The starting design is a four-helix minibinder of 76 residues, set against a Knr4/Smi1-like domain-containing protein from Mucilaginibacter.

Starting design: MDPPELDKMIEKLVLEGVEAGLTFEEATQEVVEAIVKDPELQETLPELVRVSSGRHGNSGAAMIKYIYKEVQKELQ

Target: MEIKYLTRLKENAVVTWPTTGGKFSISPISMEEIIELEAIYNGGKPFPTVLRELLYIAGEHCHVLDYGIYGSQAAMQEKARGWLVRGRRNLSIPRPFFVIDVYNAGNQFLFVYLDESQTDPIVYEIILDPNPFEDRPGLHSLEYTLSTFIDDSLGVFLSGYNPF

The binder rests mostly on target loops. Helix 1 runs past target W17, N104 and A105, helix 2 meets A105 and N107, helix 3 lies against Y161 and N162, and helix 4 covers Y103, N104 and F133. Every structure, and every judgment of whether a swap strengthens, weakens or preserves binding, is computed rather than measured. Each variant is built on and compared with the parent sequence, the best design so far.

## Variant 1

E11->D/R55->K/A62->P: little change in predicted binding. In helix 1, D11 loses glutamate's hydrogen bonds to the backbone of target N104 and A105. In helix 3, K55 trades target V156 for Y103, F164 and a salt bridge with D101, while P62 in helix 4 only grazes target F133. Gains and losses may cancel. The parent sequence stays.

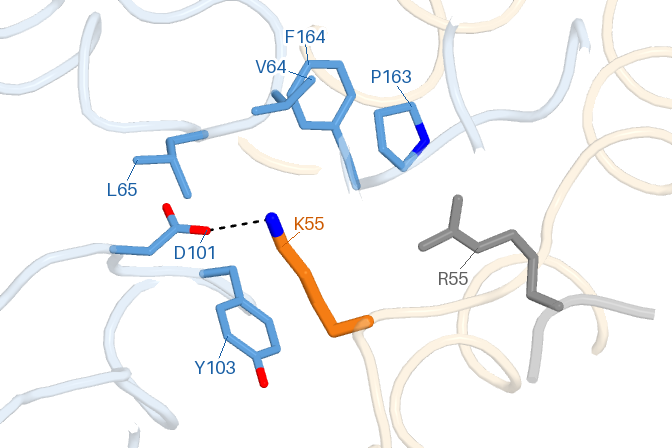
R55->K, with the old binder laid onto the new pose, shows the old side chain in gray, the new in orange and target residues including D101, Y103 and F164 in blue. Only one of the repeated predictions is pictured each time, with dashes for its possible hydrogen bonds; only those that persist from model to model count as bonds in the text.

## Variant 2

Here is what V51->N does to this binder: it keeps predicted affinity about the same. This helix 3 position gives up target W17 but retains Y161 and its backbone hydrogen bond to N162. That bond needs no particular side chain, which may explain the tolerance. The swap is not kept.

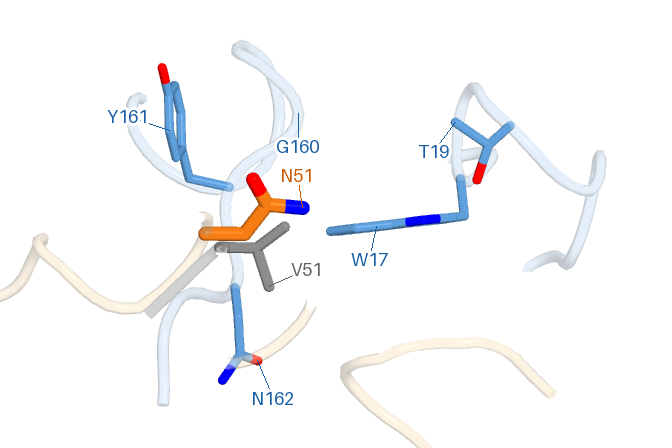
V51->N beside target W17, Y161 and N162.

## Variant 3

Predicted affinity for F24->Y: improved. In helix 2, phenylalanine rests against target A105 and N107. Tyrosine keeps both, reaches F133 and hydrogen-bonds to the A105 backbone. Its hydroxyl probably anchors the ring to this loop. Y24 joins the parent sequence.

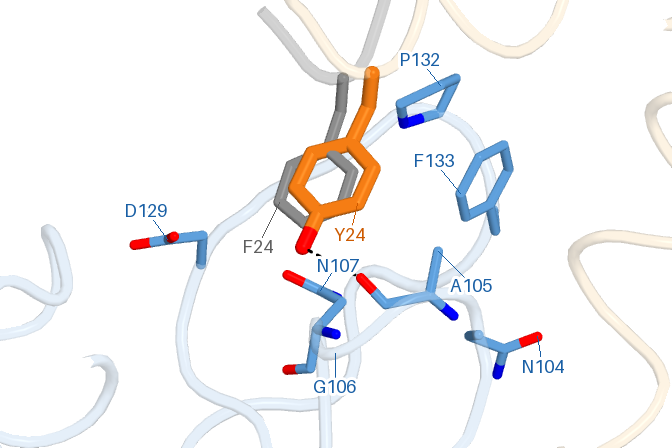
F24->Y beside target A105, N107 and F133.

## Variant 4

E11->D: a worse binder, by prediction. Aspartate, one methylene shorter, loses contact with target Y103 and N104 and the hydrogen bonds to the N104 and A105 backbone. It remains near the negative target D66, so it may suffer repulsion with little compensation. E11 stays.

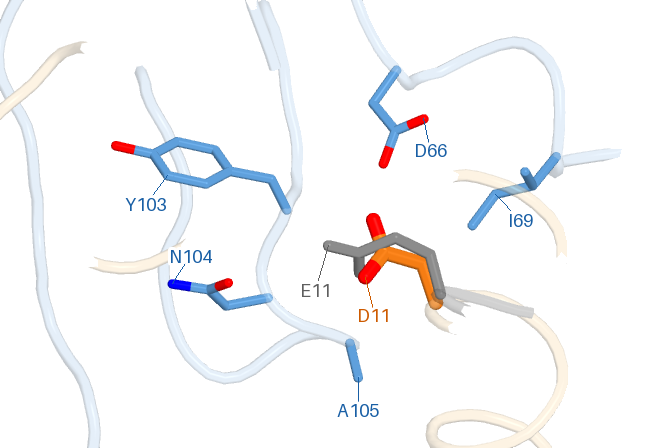
E11->D near target D66, N104 and A105.

## Variant 5

Here is what Y24->S does: it lowers predicted affinity. Serine loses tyrosine's hold on target A105 and N107 and hardly reaches F133. A hydroxyl alone seems insufficient without a ring to position it and fill the space. Y24 stays.

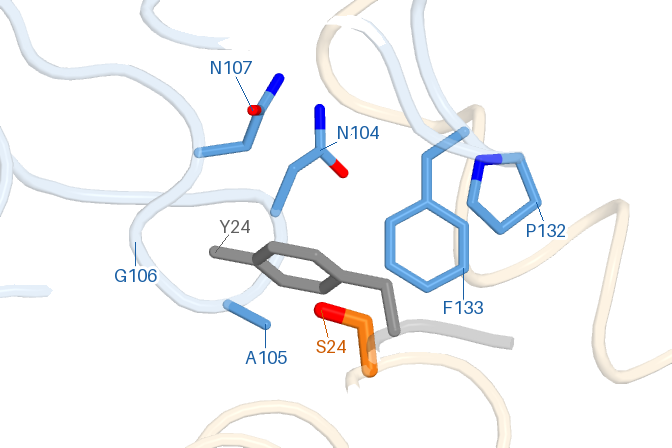
Y24->S facing target A105, N107 and F133.

## Variant 6

Predicted affinity for E11->T/L48->T/A62->S: compromised. T11 removes the like charge near target D66 and touches A105, but forfeits the hydrogen bonds to the target backbone. T48 in helix 3 loses only a marginal contact with target N162, and S62 keeps target F133 while adding a hydrogen bond to E134. Position 11 is a plausible cause, though not isolated here. None is kept.

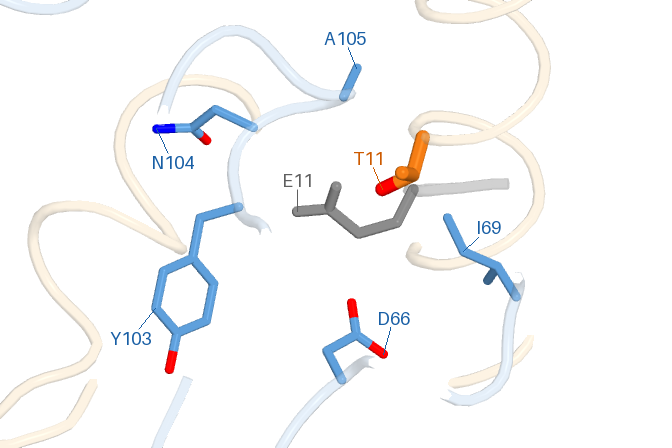
E11->T near target D66, N104 and A105.

## Variant 7

M63->V: a weaker binder in the model. From helix 4, methionine spans target N104, A105 and F133, with a backbone hydrogen bond to N104. Valine retains only F133, suggesting that a short, branched side chain cannot bridge the two loops. M63 stays.

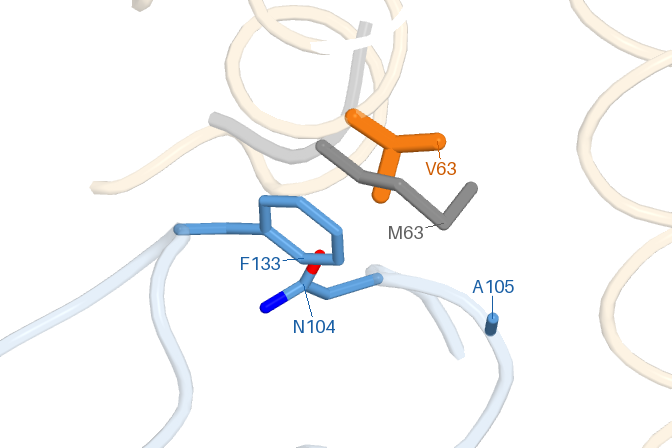
M63->V among target N104, A105 and F133.

## Variant 8

Here is what S53->A/N58->E/G60->S does: it raises predicted affinity. All three old residues merely skim the target. Now A53 in helix 3 nestles against target Y161 and P163, while in helix 4, E58 hydrogen-bonds to target Y161 and S60 meets target Y103. The binder shifts, its D2 leaving target T20 and its Y24 reaching target D129. No single swap can take the credit, and all three enter the parent sequence.

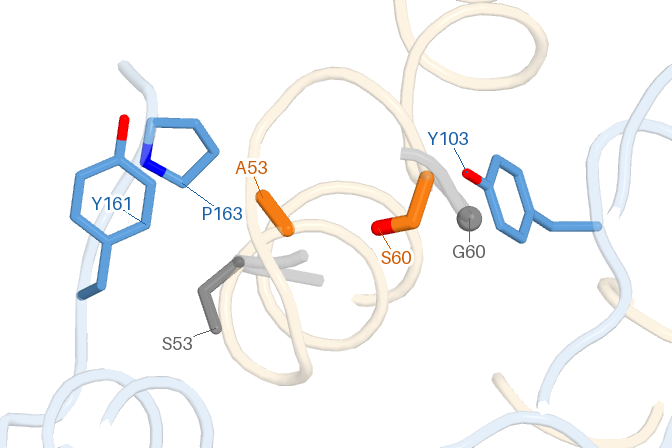
S53->A/G60->S by target Y103, Y161 and P163, with the old binder laid onto the new pose.

## Variant 9

Predicted affinity for Y24->F: severely compromised. The ring still contacts target N107, N131 and F133, but the hydrogen bonds to the backbone of A105, G106 and N107 vanish. Since only the hydroxyl is removed, those bonds probably supply much of tyrosine's advantage. Y24 stays.

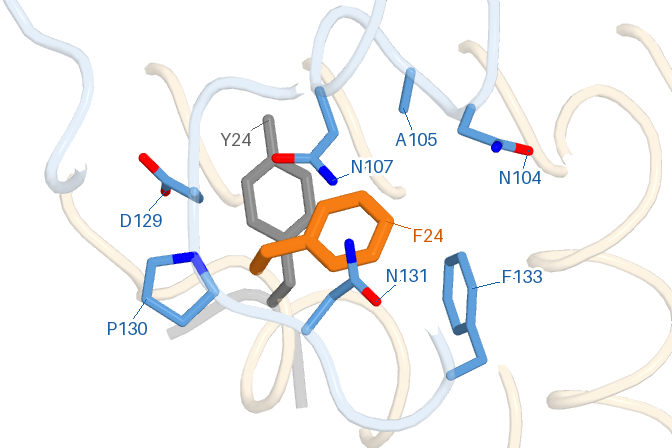
Y24->F beside target A105, N107, N131 and F133.

## Variant 10

M63->A: a far worse binder, by prediction. The variant cannot be placed reliably on the target, so its contacts are unknown. Alanine presumably leaves a gap where methionine fills the space between target N104, A105 and F133. M63 stays.

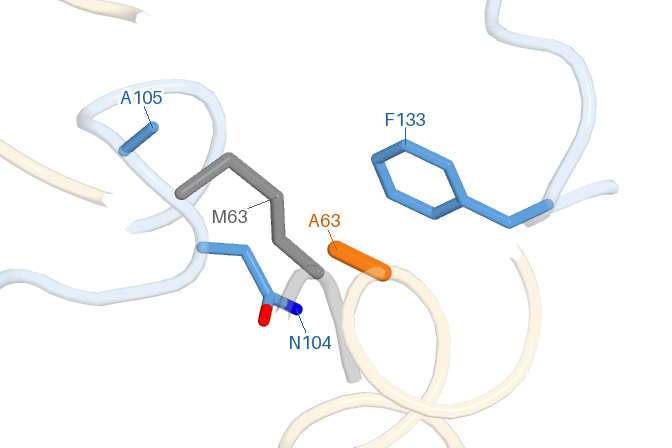
M63->A with target N104, A105 and F133.

## Variant 11

Here is what Y24->R/S60->L/A62->I does: it lowers expected affinity. R24 keeps a hydrogen bond to target A105 and forms a salt bridge with D129, but loses N131, F133 and the bonds to G106 and N107. L60 adds target F164, I62 leaves target F133, and the binder shifts. Poorer coverage of F133 may outweigh the gains, though the swaps cannot be separated. The parent sequence stays.

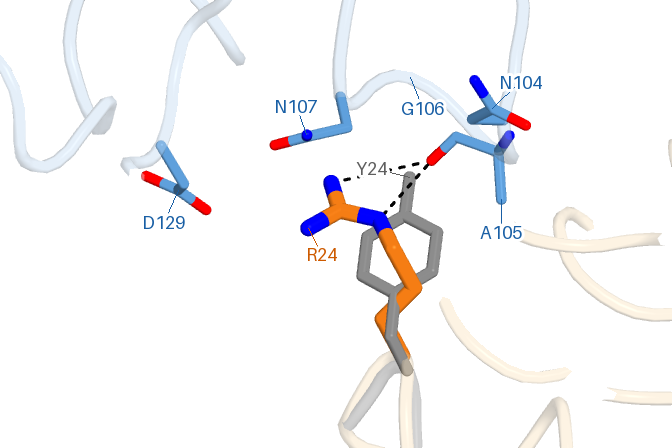
Y24->R near target A105, N107 and D129, with the old binder laid onto the new pose.

## Variant 12

Predicted affinity for E19->K/S59->V/A62->Q: severely compromised. No trustworthy arrangement of the complex emerges, so only the old contacts offer clues. K19 in helix 1 reverses a charge that pairs with target K79. V59 in helix 4 removes a hydroxyl from a hydrogen-bond network with target Q108, E125, E134 and R136, and Q62 adds bulk beside target F133. Any could be responsible, and none is kept.

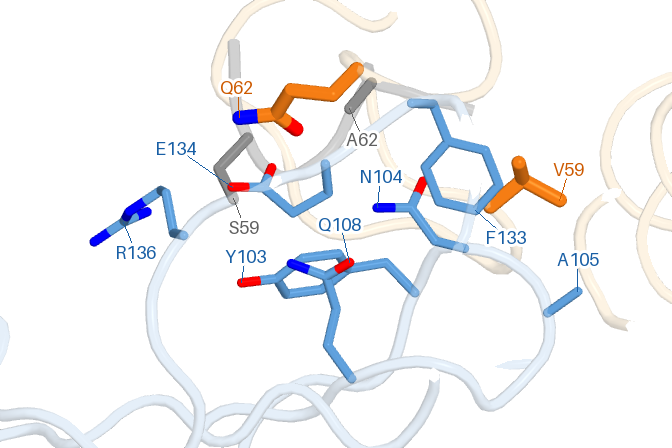
S59->V/A62->Q near target Q108, F133, E134 and R136, with the variant laid onto the earlier design's pose.

## Variant 13

Y66->R: a much weaker binder in the model. In helix 4, tyrosine lies against target P132 and F133, whereas arginine keeps only F133. Binder Y24 also loses target D129 and N131. Aromatic rings stack well on proline, so Y66 may steady this whole target loop. It stays.

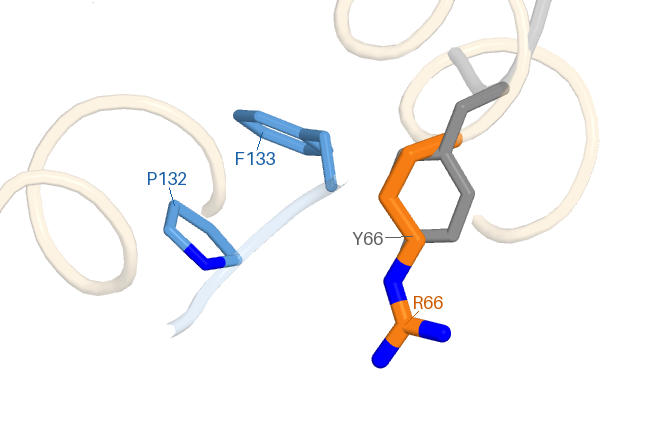
Y66->R against target P132 and F133.

## Variant 14

Here is what V14->A does: it sharply lowers predicted affinity. Valine in helix 1 presses on target A105, which alanine scarcely reaches. So small a target residue probably needs a larger partner to close the gap. V14 stays.

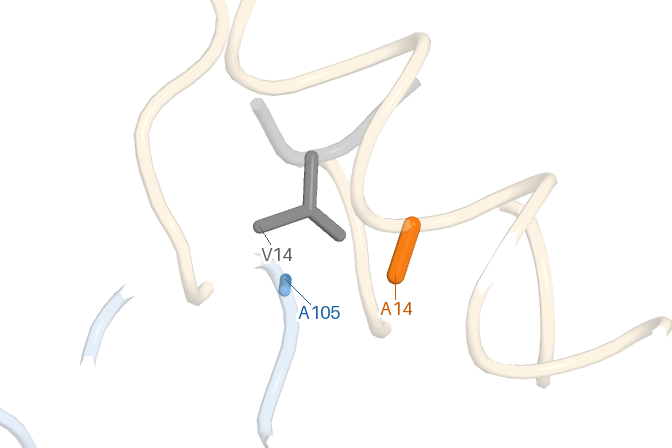
V14->A opposite target A105.

## Variant 15

Predicted affinity for R50->K: improved. Lysine in helix 3 preserves the positive charge and the contacts with target P163 and F164, while exchanging N162 for T19. Its slimmer tip may fit better, although the contacts do not clearly explain the gain. K50 joins the parent sequence.

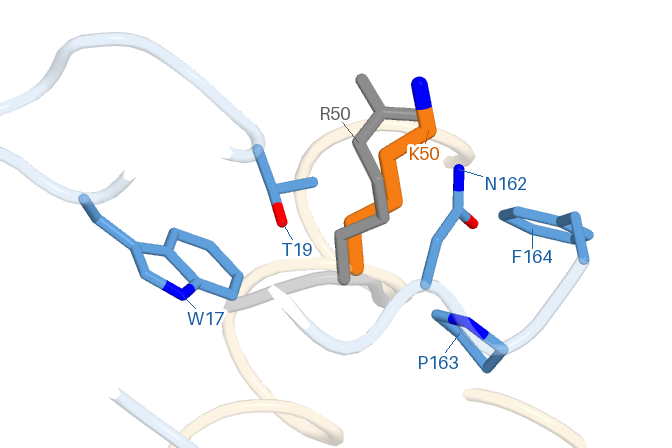
R50->K among target T19, N162, P163 and F164.

## Variant 16

E11->D: a far worse binder, by prediction. Here glutamate both touches target A105 and hydrogen-bonds to its backbone. Aspartate bonds to the backbone of target N104 and A105, but sits near the like charge of D66. The binder shifts and loses contacts with target I69, R88 and F164. Repulsion and displacement, rather than missing backbone bonds at position 11, may be the cost. E11 stays.

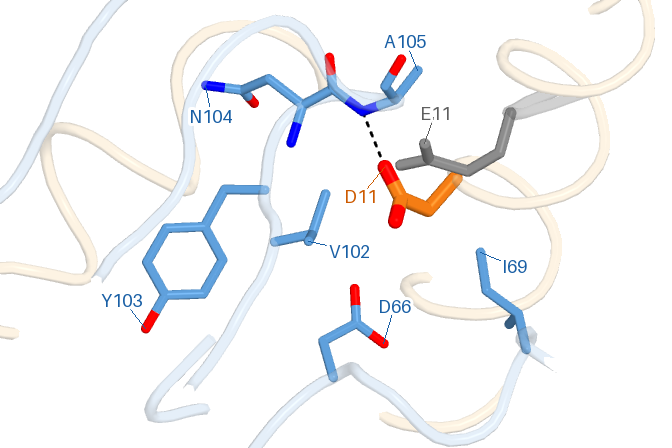
E11->D beside target D66, I69, N104 and A105.

## Variant 17

Here is what E11->D/P46->V/K50->R does: it greatly lowers predicted affinity. D11 keeps a hydrogen bond to target A105 but again approaches D66. In helix 3, V46 loses proline's contact with target F164, and R50 gives up target T19, P163 and F164, only brushing Y161 as the binder shifts. D11 and R50 each fare worse in single comparisons, so both probably contribute, while the effect of V46 is unresolved. None is kept.

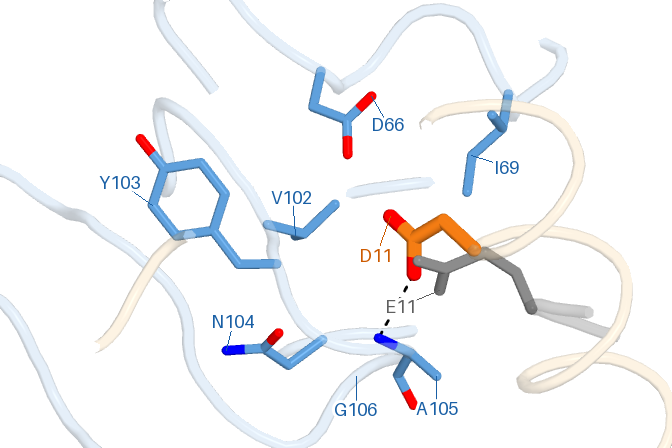
E11->D beside target D66, A105 and G106.

## The resulting design

The best design carries F24->Y/R50->K/S53->A/N58->E/G60->S. It is predicted to bind far better than the start, with a confidently modelled interface.

Final sequence: MDPPELDKMIEKLVLEGVEAGLTYEEATQEVVEAIVKDPELQETLPELVKVSAGRHGESSAAMIKYIYKEVQKELQ

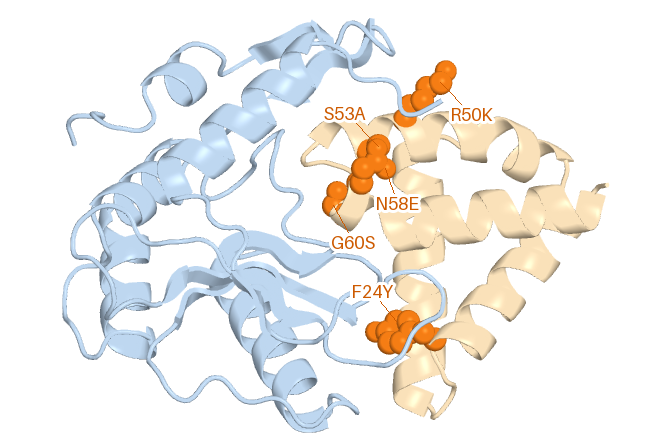
The final complex, with the target in pale blue, the binder in pale orange and the side chains changed from the start as orange spheres.

## What this target favors

The predictions favor a binder that grips the target's N104 to N107 loop together with P132 and F133. Binder position 24 does best with tyrosine, which combines a broad ring with hydrogen bonds to the target backbone. Around it, the favored binder residues are a long, flexible methionine at 63, an aromatic ring at 66, valine at 14 and glutamate at 11.

Along the target's Y161 to F164 tail and at Y103, the predictions favor binder K50 and, as a group, A53, E58 and S60. Binder position 51 tolerates asparagine. A small polar residue at 59 and alanine at 62 look prudent, though neither is tested alone.

The predictions argue against shortening binder residues 14 or 63, removing the ring or hydroxyl at 24, placing arginine at 66, or putting aspartate at 11 beside target D66.